# Designing a nanobody against a DUF1364 domain-containing protein

The target is a DUF1364 domain-containing protein from Pseudomonadota: MNPKLRQSARGRECTLRLAGACNRNPETTVLCHVKTGGMGRKCPDTAAFFGCSDCHSIYDRADSRWMDYGQDYLAAQALRALVETHEIWKTEGLLNA

The starting nanobody, numbered sequentially along its chain: QVQLVESGGGLVQAGGSLRLSCAASGRTDSINAMGWFRQAQGKEREFVATIIVVSDKAYYTNSVKGRFTISRDDATNTVYLQMNSLKPEDTAIYYCAASRYVSLDRLGDPSLYQYWGQGTQVTVSS

Predicted structure:
Amino acid sequence: MNPKLRQSARGRECTLRLAGACNRNPETTVLCHVKTGGMGRKCPDTAAFFGCSDCHSIYDRADSRWMDYGQDYLAAQALRALVETHEIWKTEGLLNA
Amino acid sequence: QVQLVESGGGLVQAGGSLRLSCAASGRTDSINAMGWFRQAQGKEREFVATIIVVSDKAYYTNSVKGRFTISRDDATNTVYLQMNSLKPEDTAIYYCAASRYVSLDRLGDPSLYQYWGQGTQVTVSS
Repeated sequence: MNPKLRQSARGRECTLRLAGACNRNPETTVLCHVKTGGMGRKCPDTAAFFGCSDCHSIYDRADSRWMDYGQDYLAAQALRALVETHEIWKTEGLLNA
Repeated sequence: QVQLVESGGGLVQAGGSLRLSCAASGRTDSINAMGWFRQAQGKEREFVATIIVVSDKAYYTNSVKGRFTISRDDATNTVYLQMNSLKPEDTAIYYCAASRYVSLDRLGDPSLYQYWGQGTQVTVSS
């Protein structure tokens, strides 16, 4: 696995950008794995997006504000964030062949 | 606390080459982009080139593409600017800059960069 995908989140703008919650602080950005609904299943690092600390906590449901958005909205935003993050990886040459 | 020290400037004839170095010291683990800006007398500081630490992807202003190459040595925390086919209009003070942030549409914006070197003079004579 290419460890540079996790490193690439450092210093980047959040791609999830949840309205009303995103802190827009690139110092907090981490790689956030997309949820597939199965407990114990791990998504590869390519099934991920850049999330600030607030957006990450909400998406993972560690922050109760996730209820204000609902699962359908969060899934739709995660899909958009995934696409944007992949465009960044493509531009940077970080995706494996 | 990050310190950047440039070296390698000087006087060179048009068509010649110079290699600039920028050694980073201090808390360098927070640096995610490093690059070069230049300032000719009476002009604003302008972007030359930046390299992204995680990817080693390099970005250049159009006027130096094909002539200048930015590279990085991770072991020594040093960034280089190889300048070939130098022209009198390349005459400027060259500044090393470093950023904690990566914003690809802002790499040319001096405000993206938190750390700056003292500058090294490059003079290209006809």

Nothing here is measured: the structures are computed, and each shift in binding reflects how a prediction rates that variant's interface.

## Asn32 to Ala and Leu104 to Gln

The starting design is our reference, the best so far, against which each variant is judged. Its Asn32, in CDR1, rests on target Arg10, and its Leu104, in CDR3, on target Glu92. Replacing them with Ala and Gln makes the modelled interaction weaker, with no reliable placement of the binder. Both shortening residue 32 and making residue 104 polar could cost packing, but their effects cannot be separated.

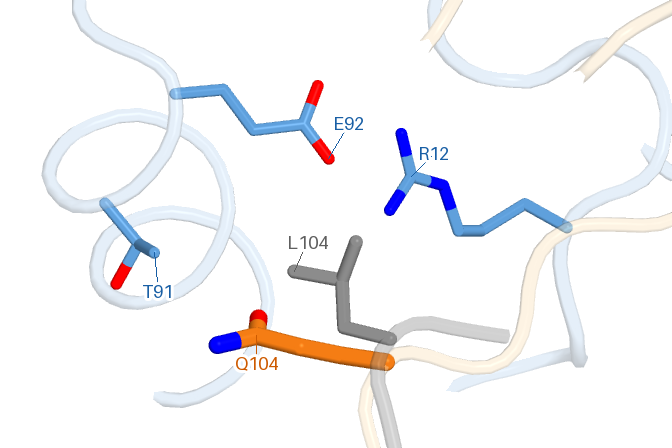
Leu104 to Gln near target Arg12, Thr91 and Glu92, with the old side chain in gray, the new one in orange and target residues in blue. In every panel, a dashed line is a polar contact in that particular model; the discussion ignores those that don't recur across predictions.

## Ser55 to His

Ser55, in CDR2, hydrogen-bonds to target Glu92 and nestles against both Glu92 and Leu94. With His here, the modelled interaction becomes much weaker. The binding mode turns uncertain, perhaps because an imidazole ring cannot reproduce the small hydroxyl's geometry.

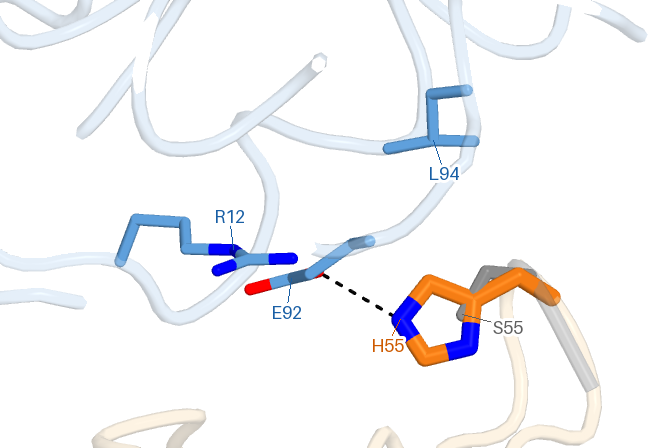
Ser55 to His, with target Arg12, Glu92 and Leu94.

## Ser103 to Tyr

In CDR3, Ser103 only grazes target Glu13. Changing it to Tyr strengthens the modelled interaction greatly, and this variant becomes the reference.

Tyr103 lies against Glu13, and its broad ring probably covers surface that serine could hardly reach. Other contacts shift too. Binder Lys57 now meets target Glu92, Leu104 trades Glu92 for the more hydrophobic Ile88, and Val54 stops packing on target Lys4. Binder Asp105 also ends up near Glu13, a pairing of like charges that the design evidently tolerates.

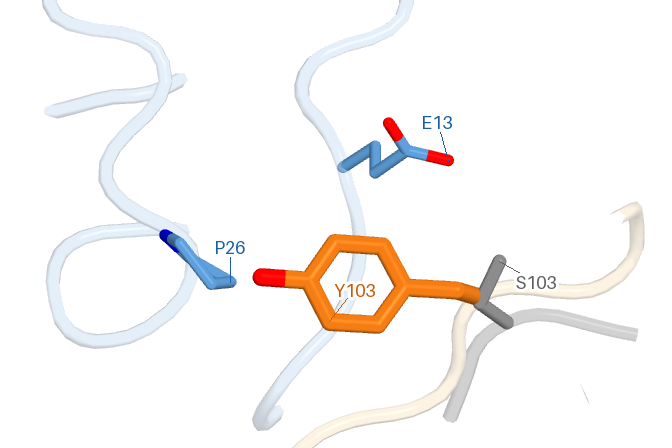
Ser103 to Tyr, with target Glu13 and Pro26.

## Arg100 to Leu

Arg100, also in CDR3, forms a salt bridge with Glu27 on a target helix. Leu in its place leaves the modelled interaction far weaker. The new side chain merely brushes target Gly11, and a fresh hydrogen bond from binder Asn32 to target Arg10 does not compensate. The likely cause is the lost salt bridge, for which leucine has neither the charge nor the reach.

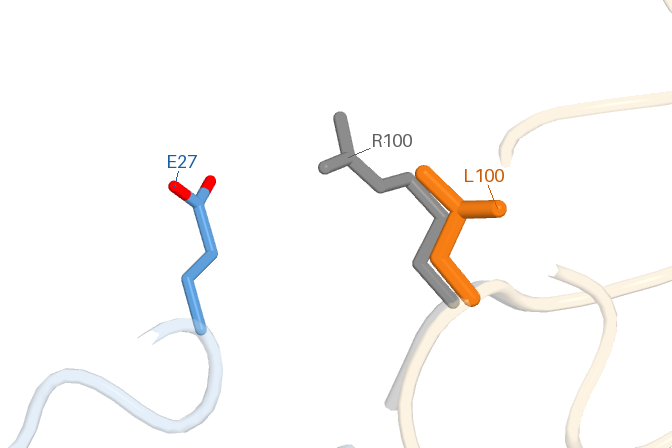
Arg100 to Leu, with target Glu27.

## Ser55 to Gly

This change removes the serine side chain that bonds to target Glu92 and touches Leu94. The modelled interaction weakens sharply, and the binder has no dependable position. Glycine cannot supply the hydroxyl and may also loosen the loop. Taken with the His variant, this suggests that the site needs serine's particular combination of small size and hydrogen bonding.

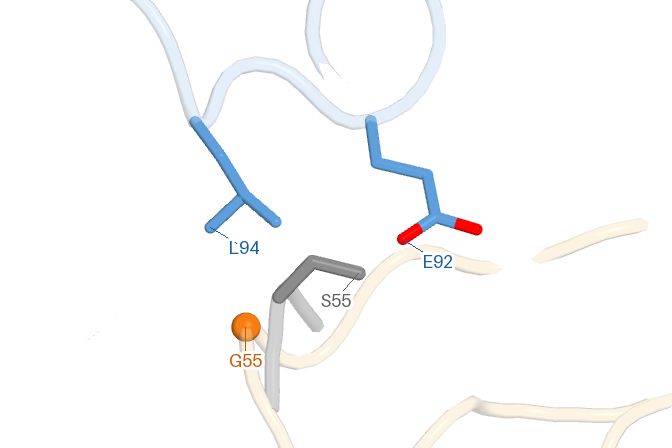
Ser55 to Gly, with target Glu92 and Leu94.

## Val102 to His and Leu104 to Ile

Val102 anchors CDR3 through a backbone-to-backbone hydrogen bond with target Gly11, while it packs against Arg12. Leu104 rests on target Ile88. Introducing His and Ile together gives a much weaker modelled interaction. The predicted arrangement is too uncertain to read contacts from, and either the bulky ring at 102 or the altered branching at 104 could be responsible.

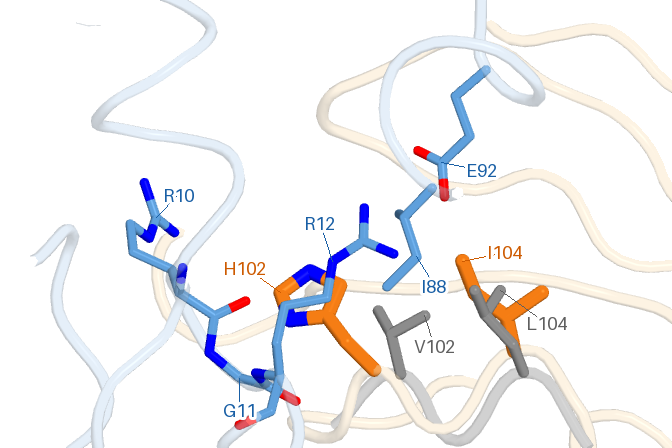
Val102 to His and Leu104 to Ile, laid onto the reference pose, with target Arg10, Gly11, Arg12, Ile88 and Glu92.

## Arg100 to Tyr and Val102 to Arg

Here the changes fall on the binder's salt bridge to Glu27 and its contact with Gly11 and Arg12. Together they weaken the modelled interaction severely, leaving no convincing complex. Tyrosine cannot form the salt bridge, and Arg102 would bring positive charge toward the target's Arg12. Either is a plausible explanation.

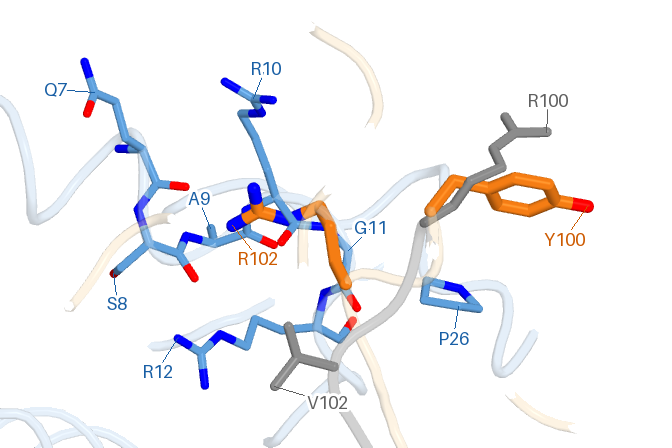
Arg100 to Tyr and Val102 to Arg, laid onto the reference pose, with target Gln7, Ser8, Ala9, Arg10, Gly11, Arg12 and Pro26.

## Leu104 to Phe

Leu104, which leans on target Ile88, is exchanged for a larger hydrophobic residue. The result is a far weaker modelled interaction, with the binder's position in doubt. Hydrophobicity alone seems insufficient, and a rigid aromatic ring may not fit the space beside this helix.

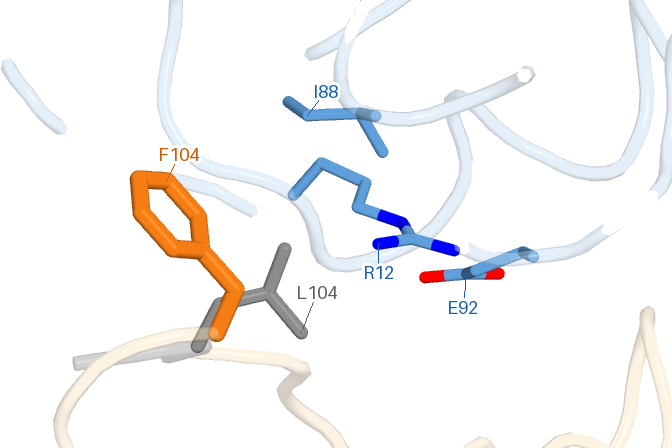
Leu104 to Phe, with target Arg12, Ile88 and Glu92.

## Leu104 to Ala

The same leucine on Ile88 is now trimmed to a methyl group. The modelled interaction gets weaker, though less so than with Phe. Ala104 makes no lasting contact with the target. Binder Ile52 and Val54 regain their packing on target Glu92 and Lys4, respectively, and Asp105 is no longer close to Glu13, but these shifts fall short. Leucine probably supplies useful packing, and underfilling this site appears less costly than overfilling it.

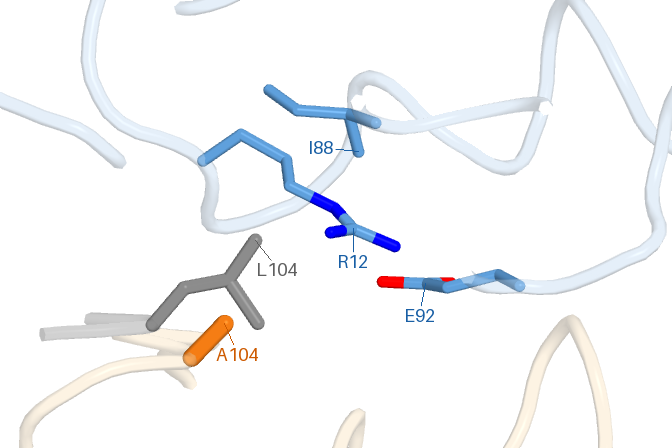
Leu104 to Ala, with target Arg12, Ile88 and Glu92.

## Tyr103 to Pro

Tyr103 lies against target Glu13. Proline here makes the modelled interaction dramatically weaker, and no trustworthy pose emerges. Besides removing the aromatic surface, proline restricts the backbone right beside the bond from binder residue 102 to target Gly11, which may distort the loop.

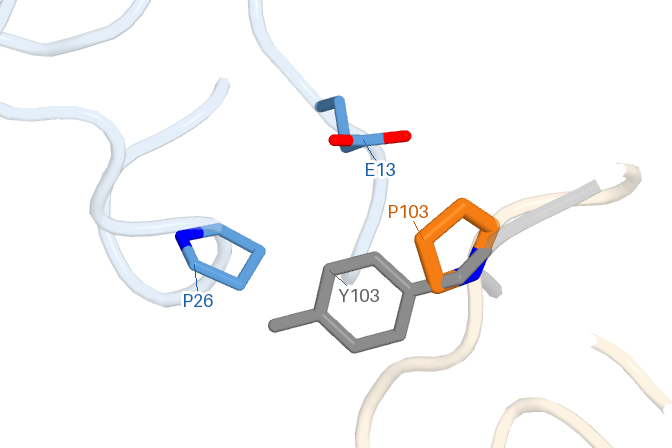
Tyr103 to Pro, laid onto the reference pose, with target Glu13 and Pro26.

## Ile31 to Leu

Ile31, in CDR1, has no persistent contact with the target. After the swap to Leu, the modelled interaction is essentially unchanged. Leu31 does not engage the target either, as one might expect of a conservative change outside the interface. The reference keeps Ile31.

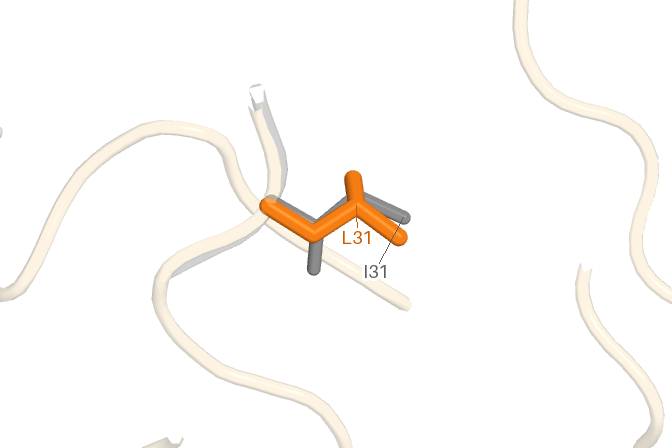
Ile31 to Leu, with no target residue close enough to be drawn.

## Val54 to Met and Ser55 to Asp

In CDR2, Val54 sits against Gln7 and Ser8 on the target's first helix, while Ser55 bonds to Glu92 and touches Leu94. With Met and Asp in their places, the modelled interaction gets much weaker and the pose becomes unreliable. Asp55 would set a negative charge against Glu92, and the other replacements of Ser55 make it a reasonable suspect. The longer Met54 may also contribute, since it is not tried alone.

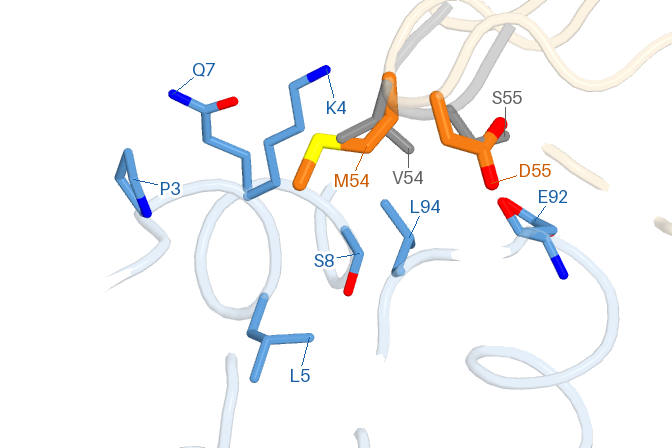
Val54 to Met and Ser55 to Asp, laid onto the reference pose, with target Pro3, Lys4, Leu5, Gln7, Ser8, Glu92 and Leu94.

## Val102 to Leu

This change adds one carbon to the residue that bonds to the backbone of target Gly11 and packs on Arg12. The modelled interaction is far weaker for it. Leu102 keeps both the hydrogen bond and the packing, so the contacts do not explain the loss. One possibility is that valine's branch at the beta carbon favors a backbone shape that leucine holds less well.

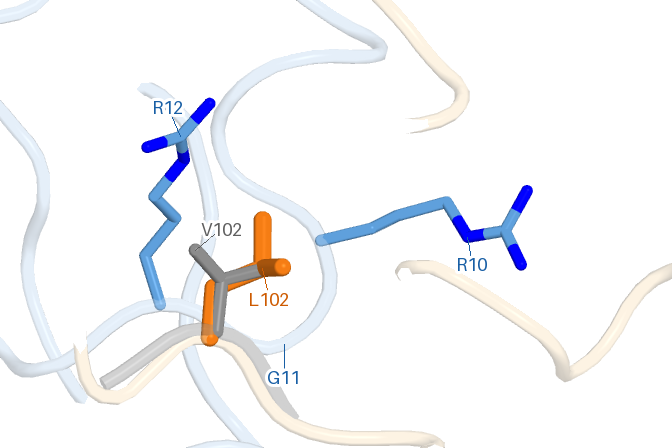
Val102 to Leu, with target Arg10, Gly11 and Arg12.

## Tyr101 to Phe

Tyr101, in CDR3, lies on target Pro26 and Glu27 and hydrogen-bonds to the latter. Removing its hydroxyl yields a stronger modelled interaction, and Phe101 joins Tyr103 in the new reference.

The hydrogen bond is gone, but the ring still covers Pro26 and Glu27 and now touches target Gly11. Binder Arg100 also packs against Glu27, its salt-bridge partner. The hydroxyl was apparently dispensable, and losing it may let the ring and the arginine settle more closely.

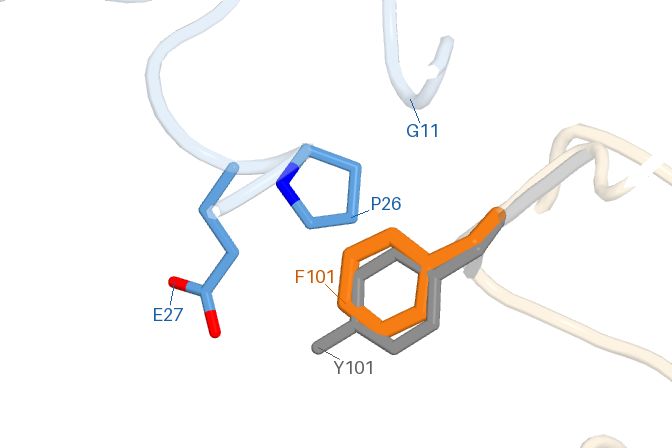
Tyr101 to Phe, with target Gly11, Pro26 and Glu27.

## Phe101 to Asn

The ring spanning target Gly11, Pro26 and Glu27 gives way to a small amide. This weakens the modelled interaction. Asn101 reaches only Pro26, which supports the idea that broad nonpolar coverage matters more here than the ability to hydrogen-bond.

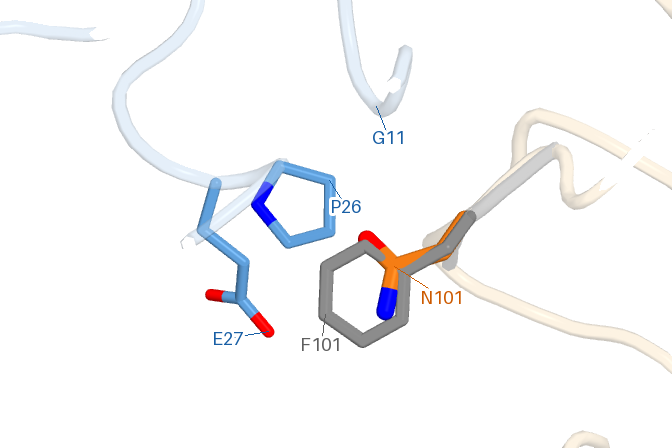
Phe101 to Asn, with target Gly11, Pro26 and Glu27.

## Ala33 to Leu and Val102 to Ile

Ala33, in CDR1, makes no consistent target contact, whereas Val102 holds target Gly11 and Arg12. With Leu and Ile in these positions, the modelled interaction gets stronger, and both changes are carried forward.

Leu33 stays off the target and Ile102 preserves valine's contacts, so the contacts offer no clear explanation. Isoleucine adds bulk while keeping the beta branch that Leu102 lacked, and Leu33 might support the loops from within the nanobody. Neither change can be credited alone.

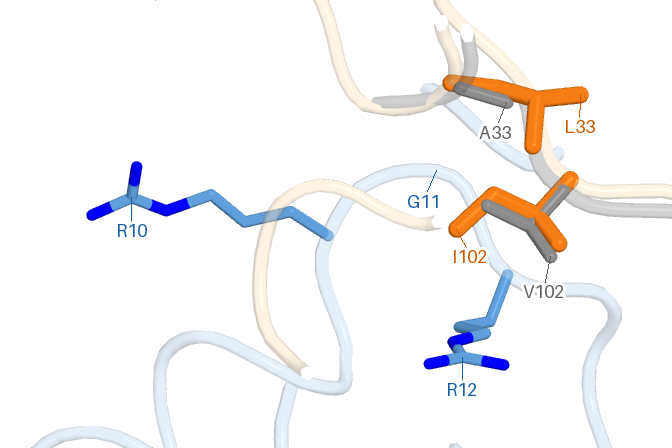
Ala33 to Leu and Val102 to Ile, with target Arg10, Gly11 and Arg12.

## What this target wants from a binder

The best design combines Leu33, Phe101, Ile102 and Tyr103. Its interface is confidently predicted, and its modelled interaction is far stronger than that of the starting nanobody.

Its sequence is: QVQLVESGGGLVQAGGSLRLSCAASGRTDSINLMGWFRQAQGKEREFVATIIVVSDKAYYTNSVKGRFTISRDDATNTVYLQMNSLKPEDTAIYYCAASRFIYLDRLGDPSLYQYWGQGTQVTVSS

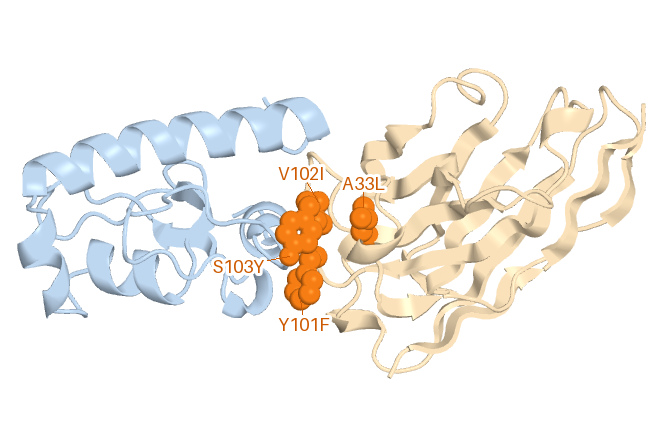
The final complex, with the target in pale blue, the binder in pale orange and side chains that differ from the start as orange spheres.

The predictions favor an interface carried by CDR3 residues 100 to 104. Position 100 calls for a long, positive side chain to pair with target Glu27. At 101, an aromatic ring should cover Pro26 and Glu27, with Phe preferred over Tyr. Position 102 appears to need beta-branched Val or Ile, with its backbone bonded to Gly11 and its side chain by Arg12. Tyr suits 103, where it contacts Glu13 and, in the final design, Pro26. At 104, Leu fits best against Ile88.

In CDR2, the predictions favor the small hydroxyl of Ser55 beside target Glu92 and Leu94. Binder Ile52 and Lys57 also pack on Glu92, Val54 on Gln7 and Ser8, and Asn32 of CDR1 on Arg10, though none of these is varied alone.

The models argue against replacing Ser55, giving up the charge at 100, losing the ring at 101 or 103, putting Leu at 102, or making residue 104 either tiny or aromatic. Side-chain shape seems to matter as much as chemical class on this surface, so even a conservative change at the interface needs checking.